Engineer: The target is primate ArfGAP with dual PH domains 2, or a portion of it: MGDRERNKKRLLELLQAAGTGNAHCADCGAADPDWASYKLGIFICLNCSGVHRNFPDISKVKSVRLDFWDDSIVEGLKGTMDSS

The starting design is an 80-residue minibinder: SWERRARAFRRFFRENRKEMGEDEQEFFKELIRKLERALKKGDDEEARALIFKLIRIFIRLARKSKKLIAAIKKLIAALQ

Where do they meet?

Analyst: Binder helices 3 and 4 cover the target's L40, V51, H52, F55 and I58, with the target's A26, D27 and C28 loop alongside. All structures here are models, so every binding effect is computed rather than measured.

Engineer: In helix 4, binder I69 rests against target N54 and F55. Does the I69M variant bind more tightly than the starting design?

Analyst: No, less tightly, by prediction. Methionine keeps both partners, but despite new contacts elsewhere, binder R56 and R60 lose their hydrogen bonds to the target's A26 backbone. The binder may sit differently.

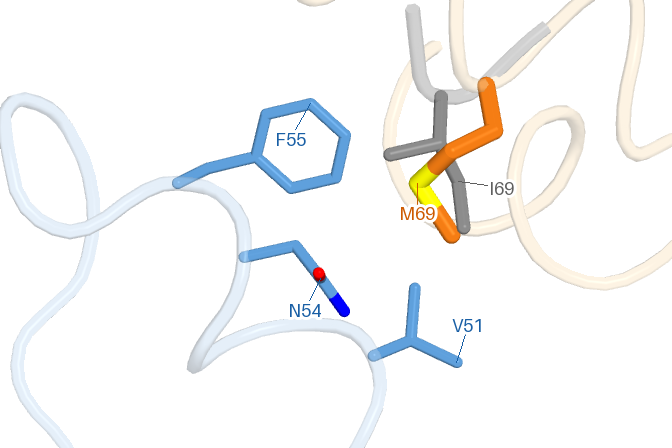
I69M beside target V51, N54 and F55, with the old side chain gray, the new one orange and target residues blue. Only one of the repeated predictions is pictured each time, with dashes for its possible hydrogen bonds; the text counts only contacts that most of the models share.

Engineer: In helix 3, binder I59 touches target H52 and I58. Should I59M be avoided?

Analyst: No, it boosts predicted binding and becomes the running best. Methionine adds target F55, probably because its flexible, unbranched chain reaches farther. That seems to outweigh the contacts lost by binder R56 and R60.

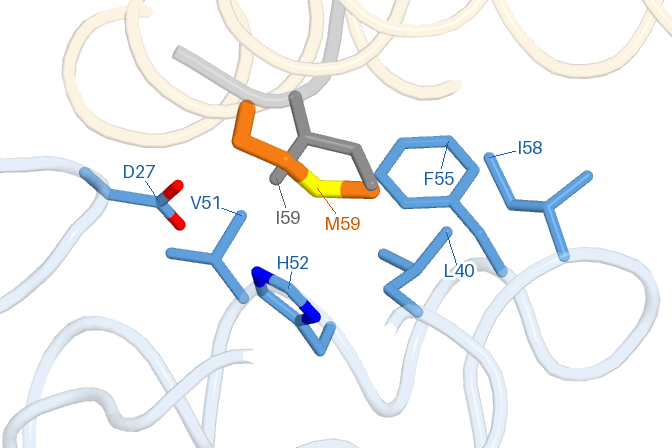
I59M among target H52, F55 and I58.

Engineer: Binder R56 bonds to target A26 and D27, R63 touches target C28, C48 and V51, and I69 meets target N54 and F55. Should R56E/R63L/I69V go into affinity maturation?

Analyst: No; predicted binding collapses, and the binder has no reliable placement. Glutamate could repel target D27 where arginine forms a salt bridge, but three simultaneous changes leave the cause open.

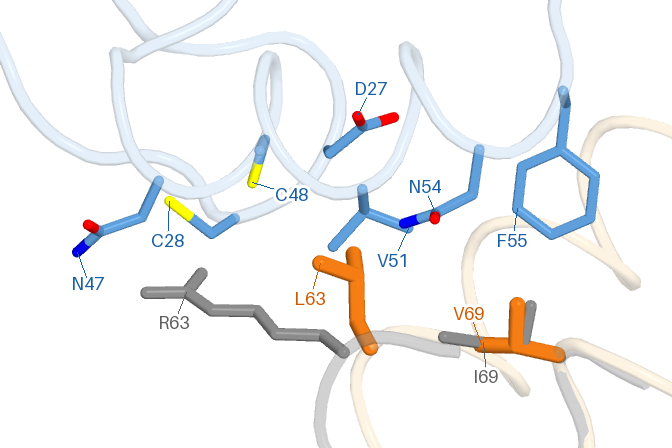
R63L and I69V near target C48, V51, N54 and F55.

Engineer: Binder R60 grazes target D27, R63 lies against target C28, C48 and V51, and I76 meets target F55 and I58. Is R60K/R63L/I76L a stronger binder, weaker, or unchanged?

Analyst: Much weaker, as modelled. The lysine touches target D27, L76 keeps its partners, and L63 loses target C28. Both combined variants contain R63L, which makes it a suspect without isolating it.

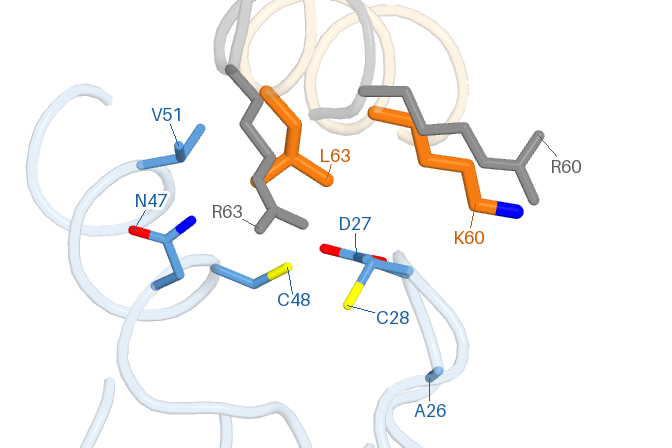
R63L and R60K near target D27, C28, C48 and V51.

Engineer: Does R63V, replacing that same arginine beside target C28, C48 and V51, bind more tightly than the running best?

Analyst: Yes, it is predicted to, and it carries forward. Valine keeps target C48 and V51 and trades C28 for D27, while binder R60 settles against D27. A compact nonpolar group probably fits this spot well.

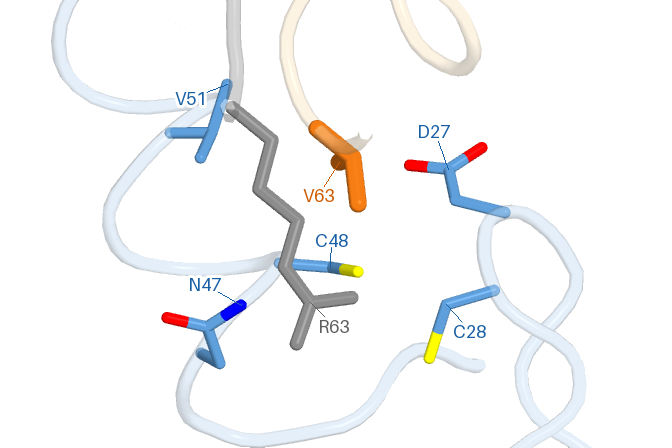
R63V beside target D27, C28, C48 and V51.

Engineer: Binder K66, in helix 4, only brushes target V51. Should K66L be avoided?

Analyst: Not necessarily; the prediction is neutral, so lysine stays for now. Leucine makes the same glancing contact, suggesting a peripheral position.

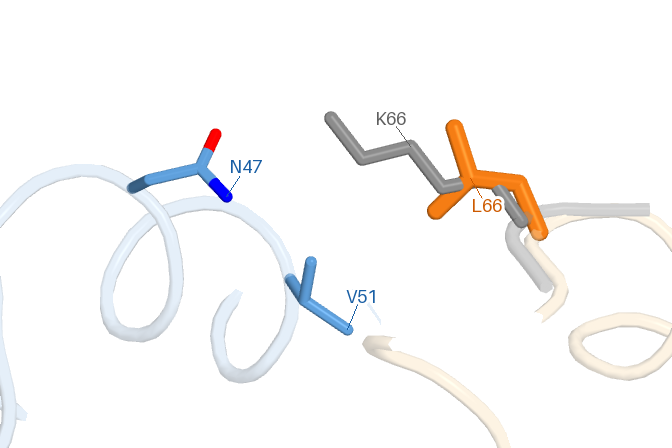
K66L near target N47 and V51.

Engineer: Binder A62, in helix 3, sits against target F55. Does A62E belong in affinity maturation?

Analyst: No; it seems to undermine binding severely, leaving no trustworthy modelled complex. A larger, charged side chain probably lacks both room and water beside that ring.

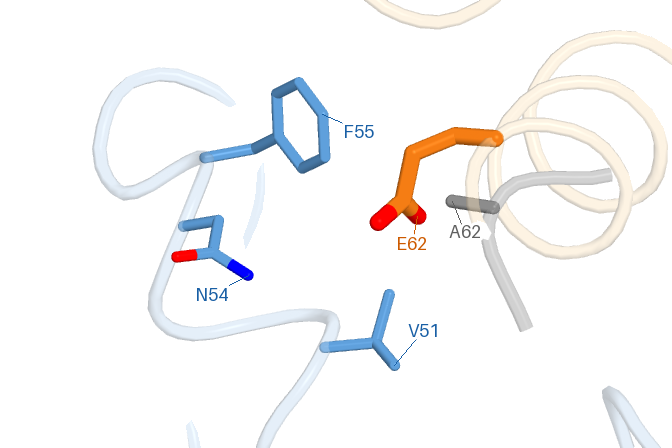
A62E facing target V51, N54 and F55.

Engineer: Binder I55, also in helix 3, contacts target I58. Which bin does I55Y fall into: stronger, weaker or no change?

Analyst: Stronger, by prediction, making it the running best. Tyrosine keeps target I58, and binder R56 picks up target L40. The broad ring may cover this nonpolar patch better.

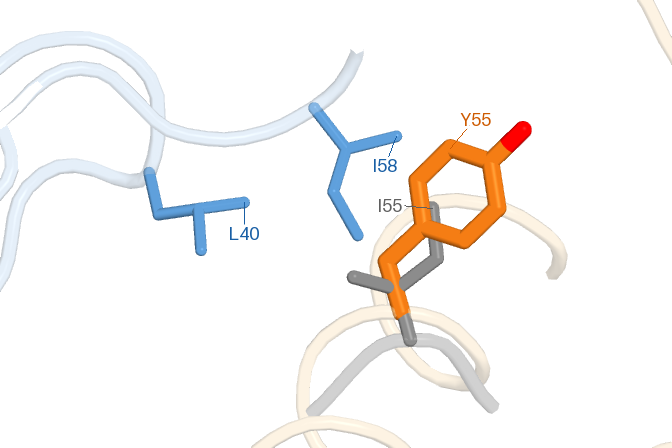
I55Y with target L40 and I58.

Engineer: Binder F9 in helix 1 and L54 in helix 3 have no lasting target contact, and K66 skims target V51. Does F9L/L54F/K66L bind more tightly than the running best?

Analyst: Yes, in the model, and all three changes are kept. The contacts stay the same and don't explain the gain. K66L alone is neutral in the earlier design, so packing within the binder may matter, but no single change can take credit.

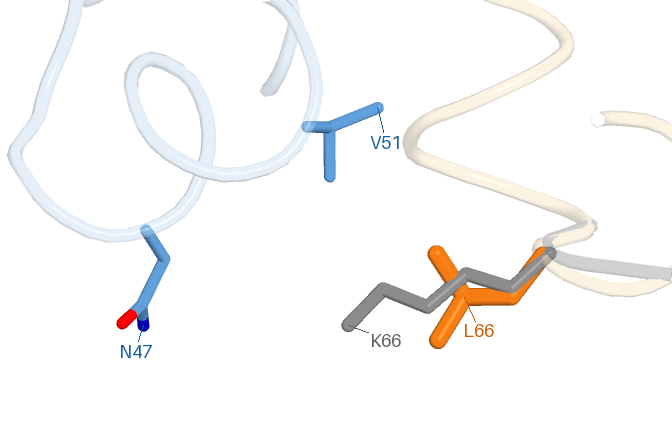
K66L beside target N47 and V51.

Engineer: Binder M59 lies among target H52, F55 and I58. Should M59W be avoided?

Analyst: Yes, predicted binding drops sharply, with no dependable docking arrangement. Tryptophan's rigid double ring is probably too large for the space methionine fills.

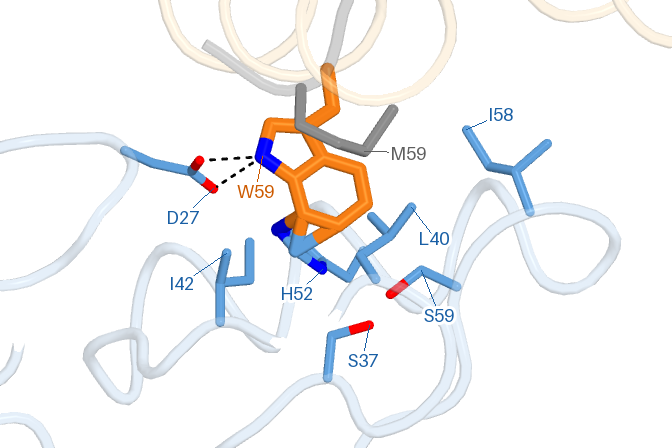
M59W near target L40, H52 and I58.

Engineer: Binder V63 touches target D27, C48 and V51. Should V63L go into affinity maturation?

Analyst: No; expected binding falls steeply. Leucine keeps target C48 and gains C28, but loses D27 and V51. Its branch sits farther out and may crowd the site, whereas the original slender arginine could bend away. This could also help explain both combined variants containing R63L.

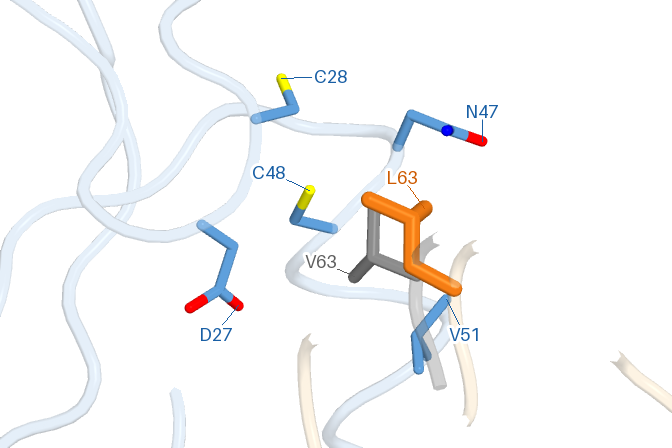
V63L beside target D27, C28, C48 and V51.

Engineer: Back to binder M59, against target H52, F55 and I58. How would you sort M59Y: stronger, weaker or no change?

Analyst: Far weaker in the prediction, which finds no convincing placement. Together with tryptophan, this suggests the pocket accepts aliphatic chains but not large rings.

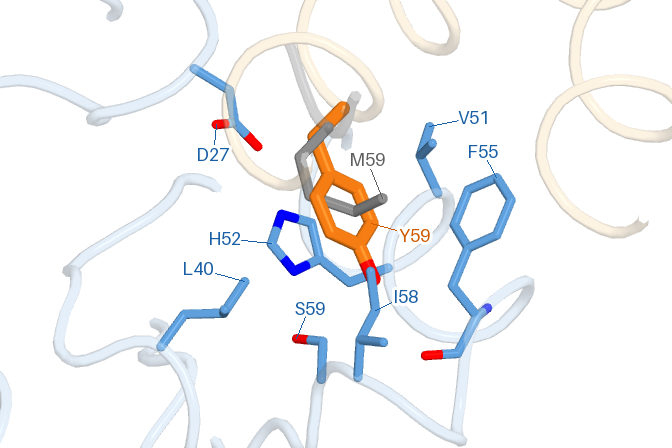
M59Y among target H52, F55 and I58.

Engineer: Binder K41, in helix 2, makes no consistent target contact. Does K41R bind more tightly than the running best?

Analyst: No, about as tightly, by prediction, so it isn't adopted. Arginine keeps the charge and likewise stays off the interface.

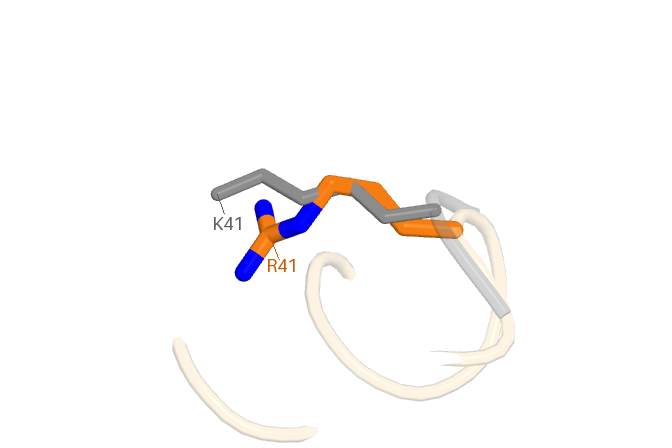
K41R, with no target residue close enough to draw.

Engineer: Binder I76, in helix 4, leans on target F55 and I58. Should I76V be avoided?

Analyst: Not necessarily; computed binding holds, though isoleucine is retained. The shorter valine keeps only target I58. Other binder residues still surround target F55, perhaps making that contact dispensable.

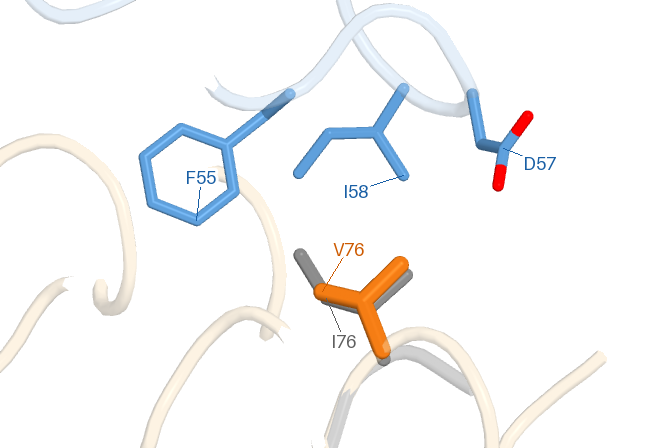
I76V near target F55, D57 and I58.

Engineer: Again at binder V63, beside target D27, C48 and V51, is V63F a candidate for affinity maturation?

Analyst: No; it seems to weaken binding greatly in the model. Phenylalanine touches target C28, C48 and V51 but loses D27. As with leucine, the likely problem is bulk in a tight space.

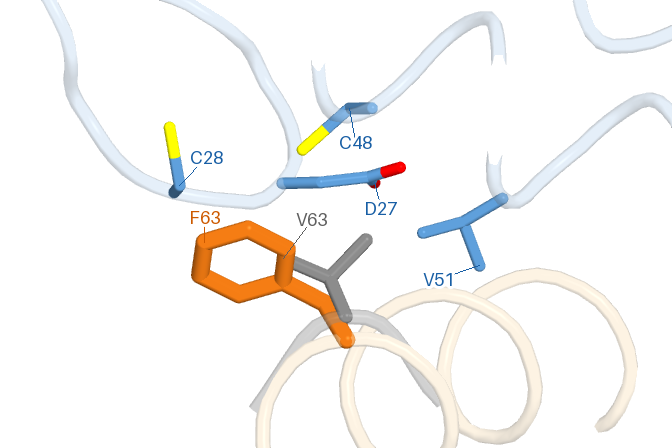
V63F against target D27, C28, C48 and V51.

Engineer: Binder R60 now hydrogen-bonds to the target's A26 backbone and rests on D27. Is R60K alone stronger, weaker or no change?

Analyst: No change is predicted, and arginine stays. Lysine only brushes those two residues, so the hydrogen bond looks expendable. Its positive charge may be enough near the aspartate.

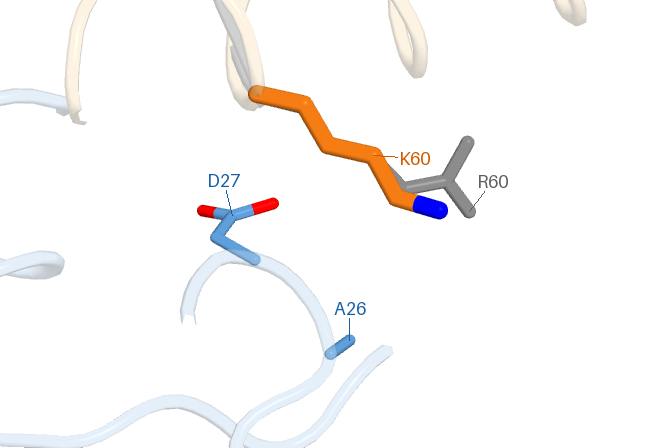
R60K near target A26 and D27.

Engineer: Binder Y55 covers target I58. Does Y55F bind more tightly than the running best?

Analyst: No, just as tightly in the model, so tyrosine remains. Phenylalanine also meets target I58, suggesting that the ring matters and the hydroxyl adds little.

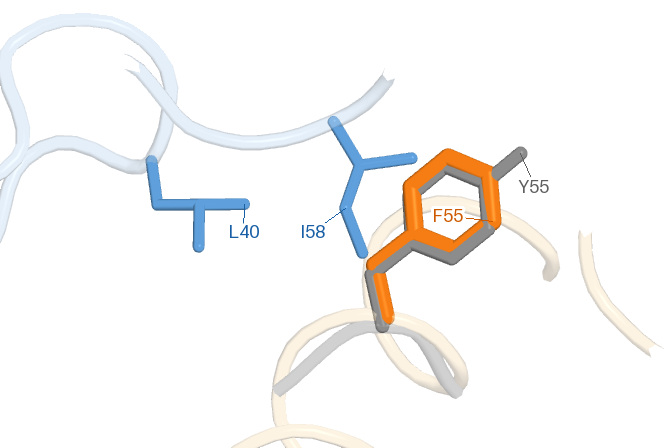
Y55F with target L40 and I58.

Engineer: Returning to binder R60 and its contacts with target A26 and D27, should R60L be avoided?

Analyst: Yes, predicted binding drops. Leucine still touches target D27 but offers neither hydrogen bond nor charge. Since lysine gives up that bond without penalty, the missing charge is the likelier cause.

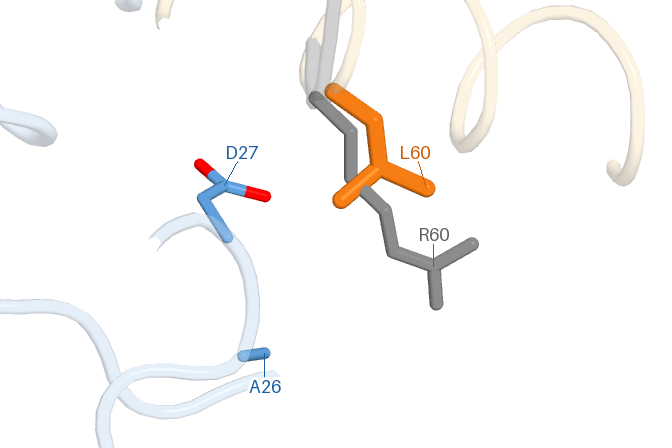
R60L beside target A26 and D27.

Engineer: Binder K29, in helix 2, has no persistent contact with the target. Should K29R go into affinity maturation?

Analyst: Optional; predicted binding seems unaffected, and it isn't carried forward. Arginine also stays clear of the target and preserves the charge.

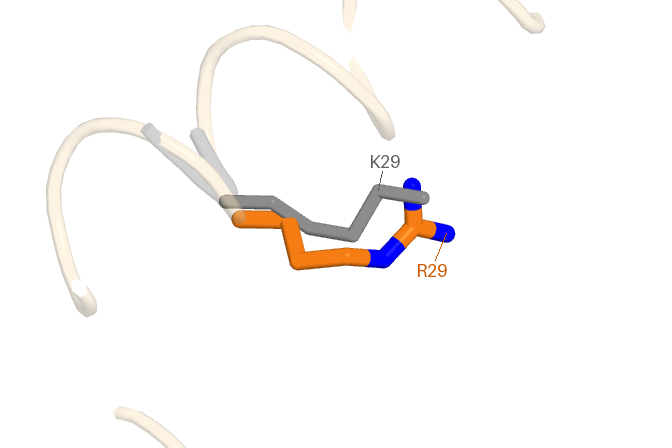
K29R, with no target residue near enough to show.

Engineer: Which design comes out best overall?

Analyst: The one carrying F9L/L54F/I55Y/I59M/R63V/K66L, with a confidently modelled interface and far better predicted binding than the start: SWERRARALRRFFRENRKEMGEDEQEFFKELIRKLERALKKGDDEEARALIFKFYRIFMRLAVKSLKLIAAIKKLIAALQ

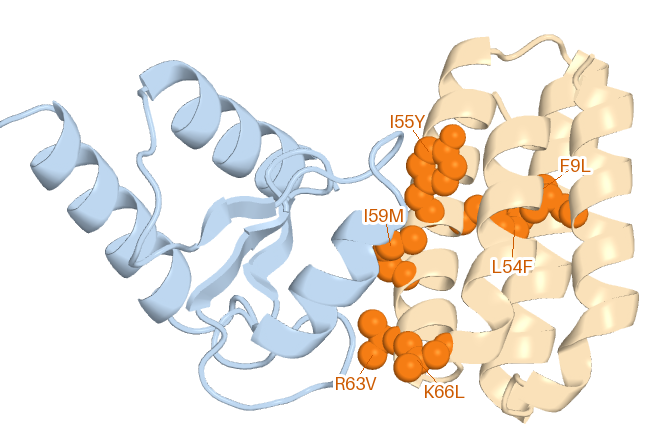
The final complex, with the target pale blue, the binder pale orange and side chains that differ from the start as orange spheres.

Engineer: So what does this target want from a binder?

Analyst: The predictions favor nonpolar side chains of carefully matched size around target V51, H52, F55 and I58. On the binder, that means flexible methionine at 59, small alanine at 62, compact valine at 63 and an aromatic ring at 55. Binder I69, I72, K73 and I76 complete the cover over target F55, with valine tolerated at 76, while binder F52 meets target L40 and T80.

Beside target A26 and D27, they favor positive charge, either arginine or lysine at binder position 60. Binder R56 supplies a salt bridge and a backbone hydrogen bond, though it is never changed alone.

They argue against large rings at binder position 59, glutamate at 62, leucine or phenylalanine at 63, leucine at 60 and methionine at 69.